Biochemist: The target is an SH3 domain-containing protein from Streptomyces gardneri: MAELNSCGYDVAGSNVNLLSGAGTRHASLGHLTCGDQVDVERKSGGWYRVTLSERSRSGIRAGTVEWVAERHLKPSVCTQLPD

The starting nanobody, numbered sequentially along its chain, is: EVQLVESGGGLVQPGGSLRLSCAASGRTIQELNVAWFRQAPGQEREFVAGIKKYSRIPLYADSVRGRFTNSRDNSKNTLYLQMNSLRAEDTAVYYCAANSKALRFLDRNPGEYDYWGQGTLVTVSS

Predicted complex (target, then binder):
Amino acid sequence: MAELNSCGYDVAGSNVNLLSGAGTRHASLGHLTCGDQVDVERKSGGWYRVTLSERSRSGIRAGTVEWVAERHLKPSVCTQLPD
Amino acid sequence: EVQLVESGGGLVQPGGSLRLSCAASGRTIQELNVAWFRQAPGQEREFVAGIKKYSRIPLYADSVRGRFTNSRDNSKNTLYLQMNSLRAEDTAVYYCAANSKALRFLDRNPGEYDYWGQGTLVTVSS
């Protein structure tokens, strides 16, 4: 049963906070923006713990593990085999 | 320079289990996209399972989903493939492969991988 998308999640929005914990009271450690992709390791009450496989467009290092509100993430679609 | 060394292959009965290891050196395995491929005689290498760099979420070929578990142990710089409920059609040489590409999705095409181990033979036979 795949609750989380193995192809990762796309960031949908501008200036999406990366938080130090699940919830708006936690400190923002930086921002993600549309075009960034994350992998989700787990969720907690509307929040996803994400890992960046690449440096974000805003400069957040690859390997960063922090929290993002679920509403700002859309499952990536890994369609078609390469031609 | 990345070197990959597979181990853990052998002869096993149908329904049995094996755990393959792929020890990496030269670079930290967490920084690599890593995958297992297999090749049966007379066939092309096929994707089995893989994990994108920094990710903890493995991707599986449909033929092995639910039977194989792919994982990365960053402290040992090693990729593992736990193979359960083995079948005769799983018989193949298993290869560990890696690249460092910036990827939206993990490559399933063996031609996209830069580093390869020498392979470890898995034989499933009664």
């Amino acid at each position: 049963m795949a609750e989380l998308n193995s192809c990762g999640y796309d960031v949908a929005g501008s200036n999406v906070n990366l938080l130090s914990g699940a919830g708006t009271r936690h400190a923002s450690l930086g921002h993600l923006t549309c075009g960034d992709q994350v992998d989700v390791e787990r969720k907690s009450g509307g929040w996803y713990r994400v890992t960046l496989s690449e440096r974000s467009r805003s400069g957040i290092r690859a390997g960063t593990v922090e929290w993002v509100a679920e509403r700002h993430l859309k499952p990536s679609v890994c369609t078609q085999l390469p031609d | 320079e990345v070197q990959l060394v597979e181990s853990g292959g052998g002869l096993v009965q149908p329904g049995g289990s094996l755990r393959l290891s792929c020890a990496a050196s030269g670079r930290t395995i967490q920084e690599l996209n890593v995958a297992w491929f297999r090749q049966a005689p007379g066939q092309e290498r096929e994707f089995v399972a893989g994990i994108k760099k920094y990710s903890r979420i493995p991707l599986y070929a449909d033929s092995v989903r639910g039977r194989f578990t792919n994982s990365r142990d960053n402290s040992k710089n090693t990729l593992y493939l736990q193979m359960n409920s083995l079948r005769a059609e799983d018989t193949a040489v298993y290869y560990c492969a890696a690249n460092s590409k910036a990827l939206r999705f993990l490559d399933r095409n063996p031609g996209e991988y830069d580093y390869w181990g020498q392979g470890t033979l898995v034989t499933v036979s009664s």

Structural biologist: All structures and binding effects here are model predictions, so experiments might show something different.

Biochemist: The first trial is Tyr54Asn, in the binder's CDR2. What happens?

Structural biologist: Computed binding goes down sharply. The tyrosine lies against target Ser53, Ala62 and Gly63, and with asparagine the binder has no reliable placement. Such small residues probably leave a surface that a broad ring covers better than a short amide.

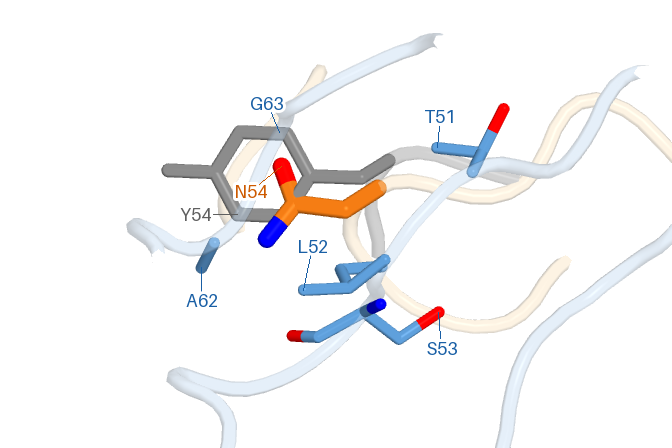
Tyr54Asn, overlaid on the earlier pose near target Ser53, Ala62 and Gly63, with the old side chain gray, the new one orange and target residues blue. Dashes in these pictures mark polar contacts in a single prediction; the text counts only contacts that most of the models share.

Biochemist: What about Ser55Gly, next door?

Structural biologist: Predicted affinity is lower. The serine only grazes target Asp39 and Ser53, yet the glycine variant's pose is uncertain. Contacts explain little here, though glycine may loosen the loop.

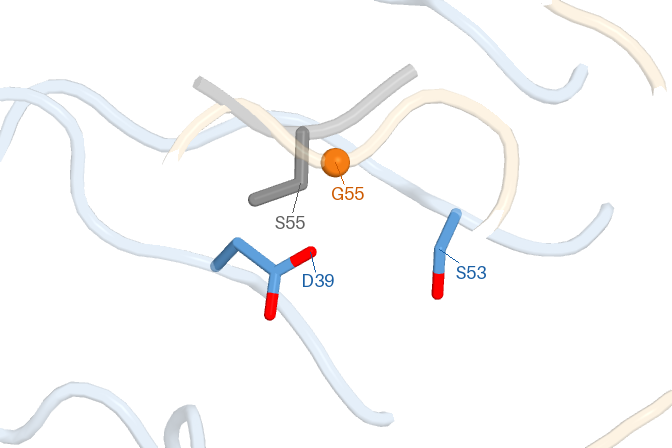
Ser55Gly beside target Asp39 and Ser53.

Biochemist: And Leu103Trp with Phe105Trp, in CDR3?

Structural biologist: Predicted binding is reduced. In the starting design, Leu103's backbone hydrogen-bonds to target Glu54, and Phe105 rests against target Cys7, Ser76, Val77 and Cys78. The variant finds no convincing pose. Either tryptophan could be too bulky.

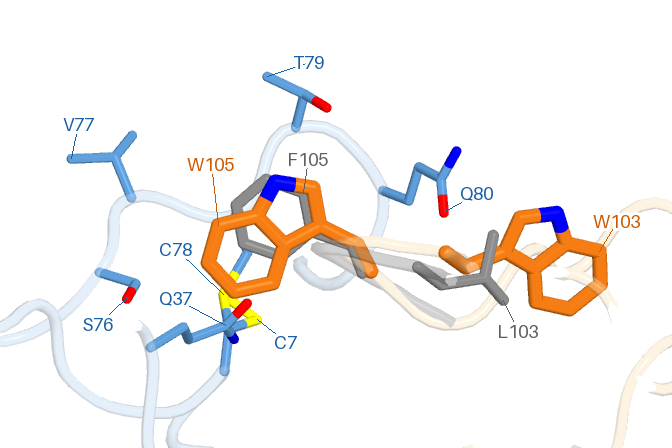
Leu103Trp and Phe105Trp, with target Cys7, Gln37 and Ser76 through Gln80.

Biochemist: How does Tyr54Arg with Arg104Lys fare?

Structural biologist: It is far inferior by the score, with no dependable pose. The ring at binder position 54 goes again, and Arg104, which forms a salt bridge with target Asp10, is replaced. Lysine keeps the charge but has less reach and hydrogen-bonding capacity. Either change could be responsible.

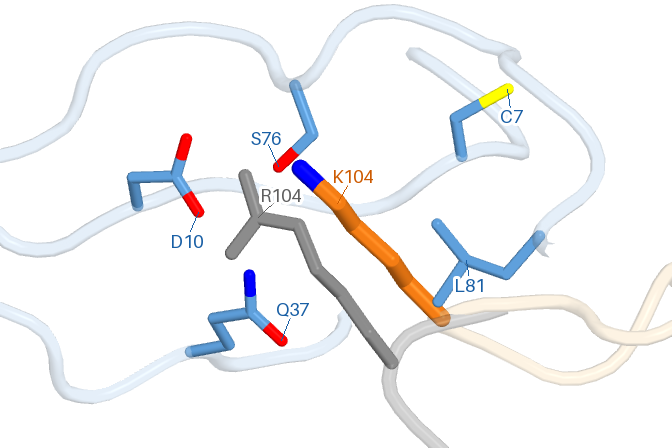
Arg104Lys, with target Cys7, Asp10 and Gln37.

Biochemist: What does Arg56Pro do in CDR2?

Structural biologist: Computed binding goes up, making this the current lead. The arginine's salt bridge to target Glu41 gives way to proline nestling against Glu41 and Thr51, both on strands. An exposed salt bridge can be worth little, and proline may steady the loop in this setting.

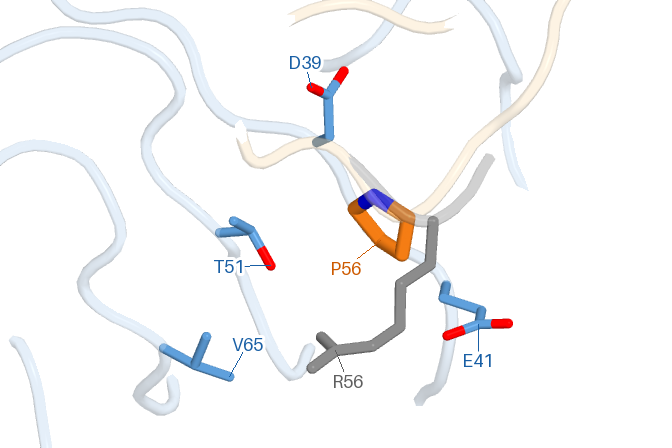
Arg56Pro near target Glu41 and Thr51.

Biochemist: Next come Gln30Arg in CDR1, Leu59Arg in CDR2, and Phe105Gln and Arg108Leu in CDR3.

Structural biologist: Predicted affinity is higher, and all four carry forward. Arg30 hydrogen-bonds to the backbone of target Gly63, where glutamine had no lasting contact. Position 59 moves from target Ser6 to Cys7 and bonds to the backbone of Gln80.

Gln105 stays beside target Cys7, as phenylalanine did, but adds hydrogen bonds to Thr79 and the backbones of Val77 and Thr79. Leu108 lies along target Gln80, Leu81 and Pro82 and makes a backbone hydrogen bond with Gln80, which arginine only brushed. This target loop seems to offer both free backbone groups and a hydrophobic patch, although no single change can take the credit.

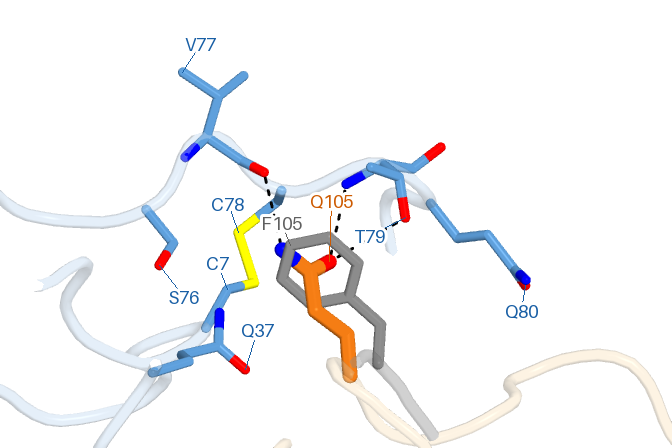
Phe105Gln, with target Cys7, Val77, Cys78 and Thr79.

Biochemist: What follows from Pro58Leu with Arg104His?

Structural biologist: Predicted binding is reduced against the current lead. Leu58 reaches target Leu4 and makes a backbone hydrogen bond with Asn5, which proline hardly met. His104 contacts target Gln37 but loses arginine's salt bridge to Asp10 and its bond to the Gly35 backbone. Losing these to a shorter, mostly neutral side chain plausibly outweighs the gain, though the changes aren't separated.

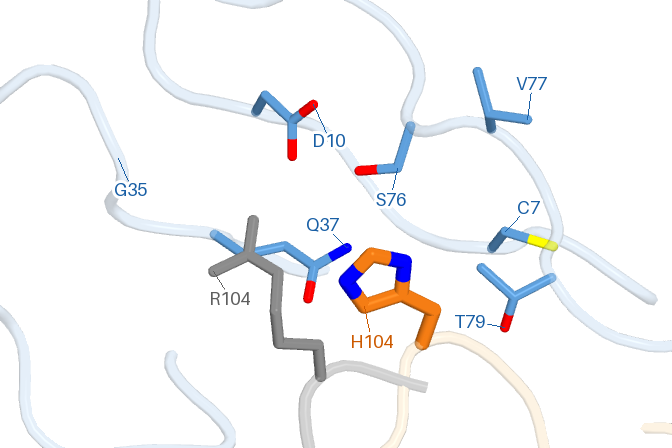
Arg104His, with target Asp10, Gly35 and Gln37.

Biochemist: And Lys52Leu with Arg104Gln?

Structural biologist: Computed binding goes down steeply, and the complex can't be placed with confidence. Binder Lys52 pairs with target Asp39, and Arg104 with Asp10. Neutral replacements can form neither salt bridge, which suggests that these strand aspartates want positive partners.

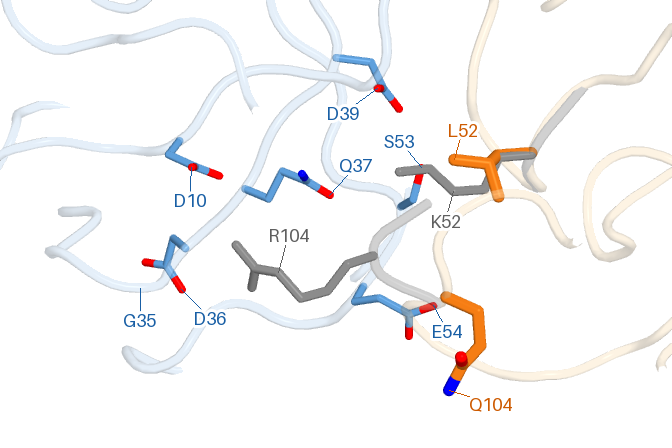
Lys52Leu and Arg104Gln, overlaid on the earlier pose near target Asp10, Gln37 and Asp39.

Biochemist: How about Ala102Arg with Gln105Tyr, both in CDR3?

Structural biologist: The pair is inferior by the score. Arg102 forms a salt bridge with target Glu54, which alanine scarcely reaches, and bonds to the backbone of Arg55. Tyr105 keeps the hydrogen bond to the target's Val77 backbone but loses glutamine's bonds to Thr79.

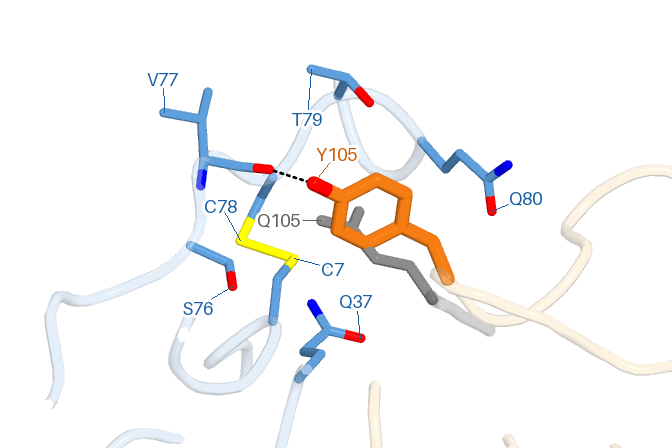
Gln105Tyr, with target Cys7, Ser76, Val77 and Thr79.

Biochemist: What does Ala102Arg do alone?

Structural biologist: Predicted binding is essentially unchanged, so the current lead stays. The salt bridge to target Glu54 forms without evident benefit. That points to tyrosine as the previous trial's liability, probably because it cannot reproduce the amide's hydrogen bonding.

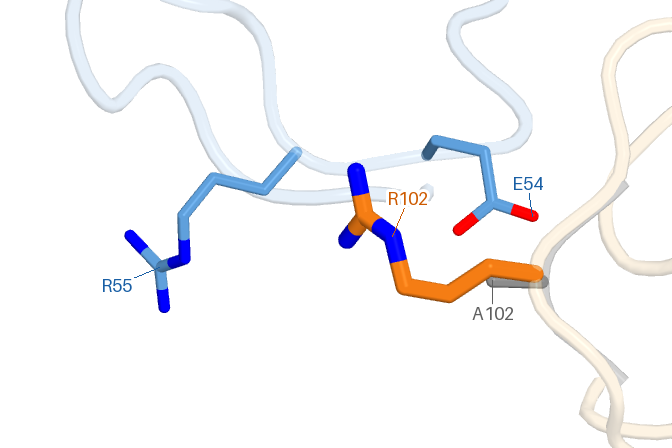
Ala102Arg beside target Glu54 and Arg55.

Biochemist: What about Asn99His with Leu103Ile, also in CDR3?

Structural biologist: Predicted binding is improved, and both join the current lead. Neither residue at binder position 99 touches the target consistently, and isoleucine keeps leucine's backbone hydrogen bond to target Glu54. The contacts don't account for the gain; an effect on loop shape is only a guess.

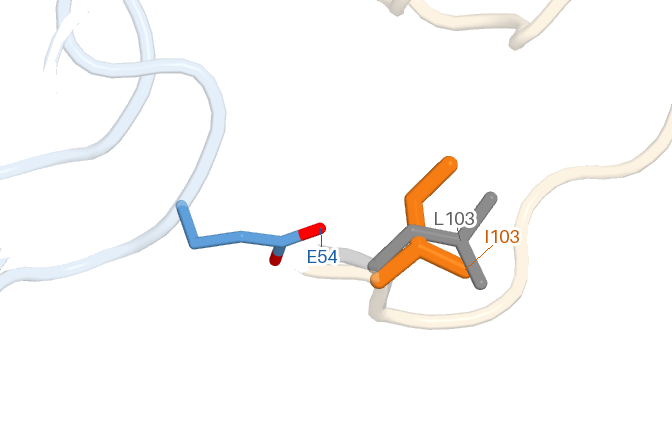
Leu103Ile beside target Glu54.

Biochemist: Then Arg59Tyr with Ile103His?

Structural biologist: Predicted affinity is about the same, and neither is kept. Tyr59 sits against target Asn5, Cys7 and Gln80, giving up arginine's bond to the Gln80 backbone. His103 loses the backbone bond to target Glu54. The ring's packing may compensate, or those bonds may matter little.

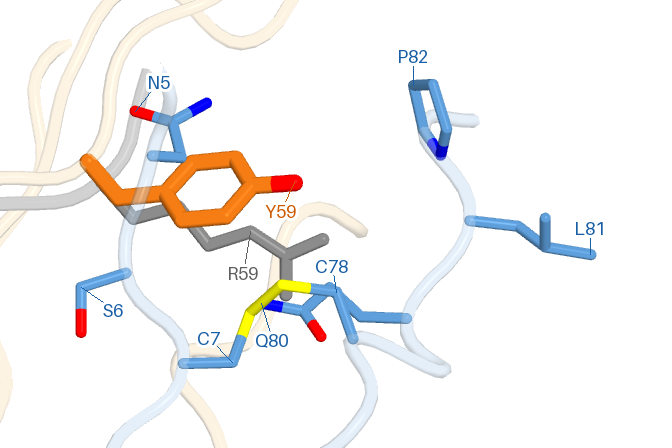
Arg59Tyr, with target Asn5, Cys7 and Gln80.

Biochemist: And Ser100Thr, in CDR3?

Structural biologist: Computed binding holds level, and serine stays. Neither residue has a persistent contact with the target, so the extra methyl group presumably has nothing to engage.

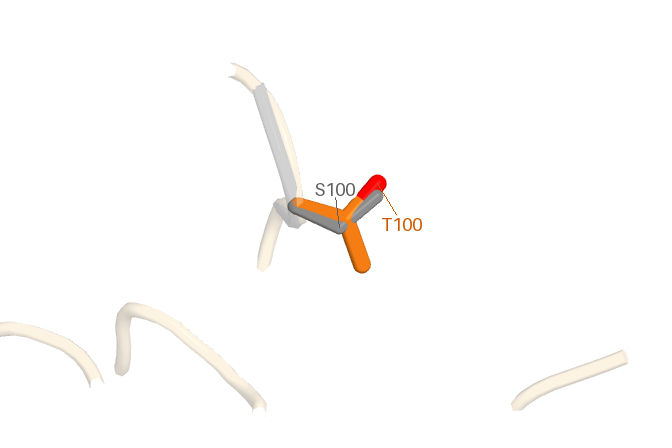
Ser100Thr, with no target residue close enough to draw.

Biochemist: What comes of Lys52Ser, Ile57Tyr, Arg59Asn and Leu106Thr together?

Structural biologist: Predicted affinity is much lower, and no trustworthy pose emerges. In the current lead, Lys52 pairs with target Asp39, Ile57 touches Ala2 and Val40, Arg59 bonds to the Gln80 backbone, and Leu106 just skims Gln80. Losing the lysine's charge is a plausible cause, but any of the four could contribute.

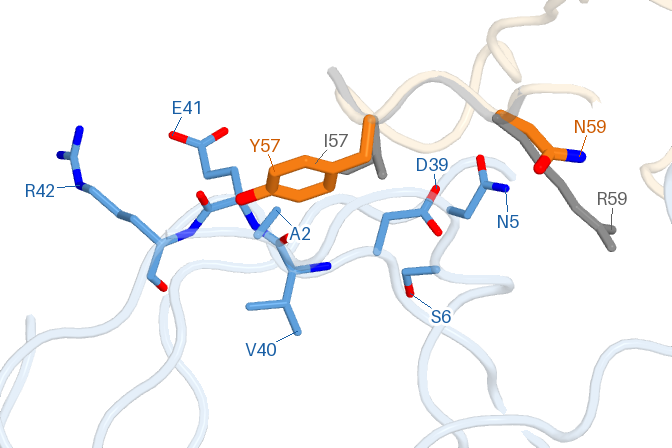
Ile57Tyr and Arg59Asn, overlaid on the earlier pose near target Ala2, Asn5, Ser6 and Val40.

Biochemist: How does Ala102Arg fare now that the binder has His99 and Ile103?

Structural biologist: Predicted binding is again effectively unchanged, and alanine stays. Arginine reaches target Glu54 and the Arg55 backbone, but the cost of ordering and desolvating a long charged side chain may cancel those gains.

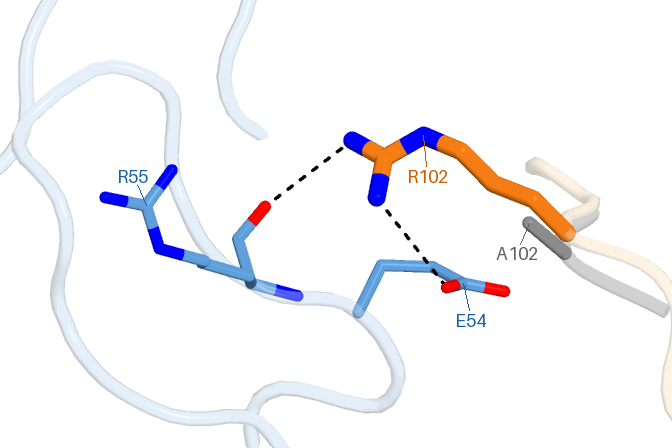
Ala102Arg, with target Glu54 and Arg55.

Biochemist: What about Lys53Arg with Pro56Arg, in CDR2?

Structural biologist: It ties with the current lead by the score, near enough, and isn't adopted. Arg53 preserves lysine's salt bridge to target Glu54 and its backbone bond with Ser53. Arg56 regains the salt bridge to target Glu41, but sits near the like-charged Arg49. Proline's earlier advantage may depend on context, or Arg53 may offset its loss.

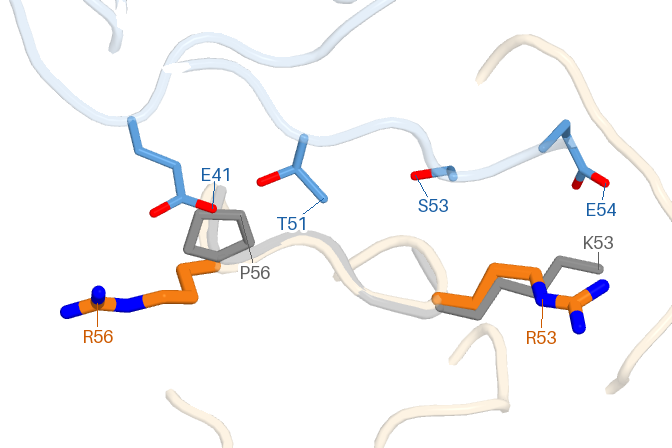
Lys53Arg and Pro56Arg, with target Glu41, Thr51, Ser53 and Glu54.

Biochemist: And Ile57Asn with Ala102Arg?

Structural biologist: Computed binding goes up, and both are kept. Isoleucine merely touches target Ala2 and Val40, whereas asparagine lies against Ser6 and hydrogen-bonds to the Val40 backbone. Arg102 makes its familiar contacts, and the binder's framework Phe47 now meets target Leu81. Since Ala102Arg alone makes no difference on this background, Asn57 probably drives the gain, by itself or with arginine. Its amide suits a strand with an available backbone group.

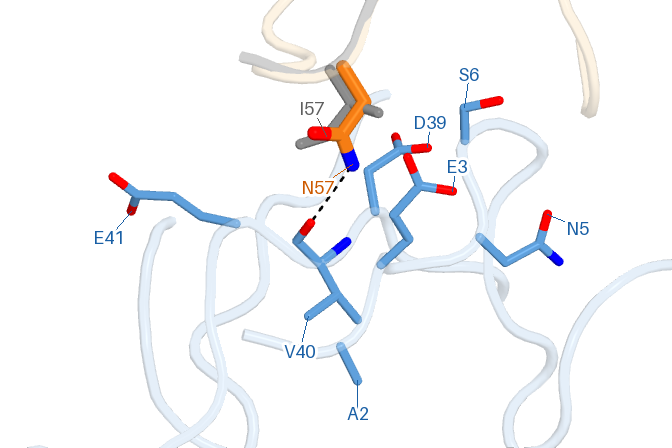
Ile57Asn, with target Ala2, Ser6 and Val40.

Biochemist: Which design comes out best overall?

Structural biologist: That one, with a confidently modelled interface and far higher predicted affinity than the start. It carries Gln30Arg, Arg56Pro, Ile57Asn, Leu59Arg, Asn99His, Ala102Arg, Leu103Ile, Phe105Gln and Arg108Leu: EVQLVESGGGLVQPGGSLRLSCAASGRTIRELNVAWFRQAPGQEREFVAGIKKYSPNPRYADSVRGRFTNSRDNSKNTLYLQMNSLRAEDTAVYYCAAHSKRIRQLDLNPGEYDYWGQGTLVTVSS

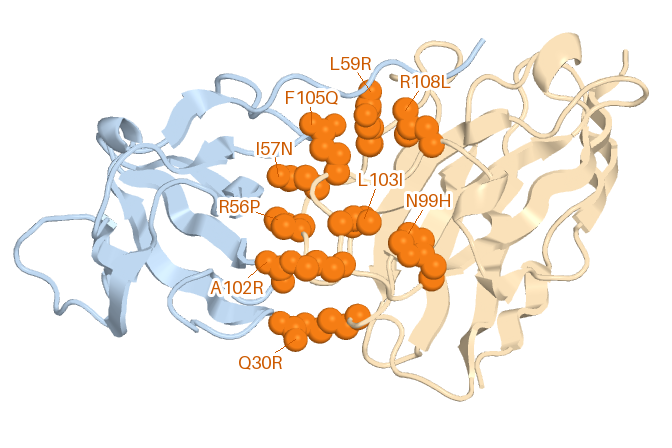
The whole final complex, with the target pale blue, the binder pale orange and side chains that differ from the start as orange spheres.

Biochemist: So what does this target want from a binder?

Structural biologist: The predictions favor positive side chains facing its acidic residues: binder Lys52 at target Asp39, Arg104 at Asp10, and lysine or arginine at position 53 by Glu54. They favor Tyr54's ring over target Ser53, Ala62 and Gly63, supported by Ser55 and a compact Pro56. Amides at binder positions 57 and 105 suit the target's backbone at Val40, Val77 and Thr79. Binder Arg59 and Leu108 also engage the target's C-terminal loop, the leucine covering Leu81 and Pro82, though neither is tested alone.

The predictions argue against asparagine at binder position 54, glycine at 55, and tyrosine or possibly tryptophan at 105. Every variant replacing Lys52, Tyr54 or Arg104 has reduced predicted binding, although mostly alongside other changes. Extra salt bridges, as from positions 56 and 102, bring no predicted gain by themselves, so the charges worth keeping appear to be those already paired with the target's aspartates.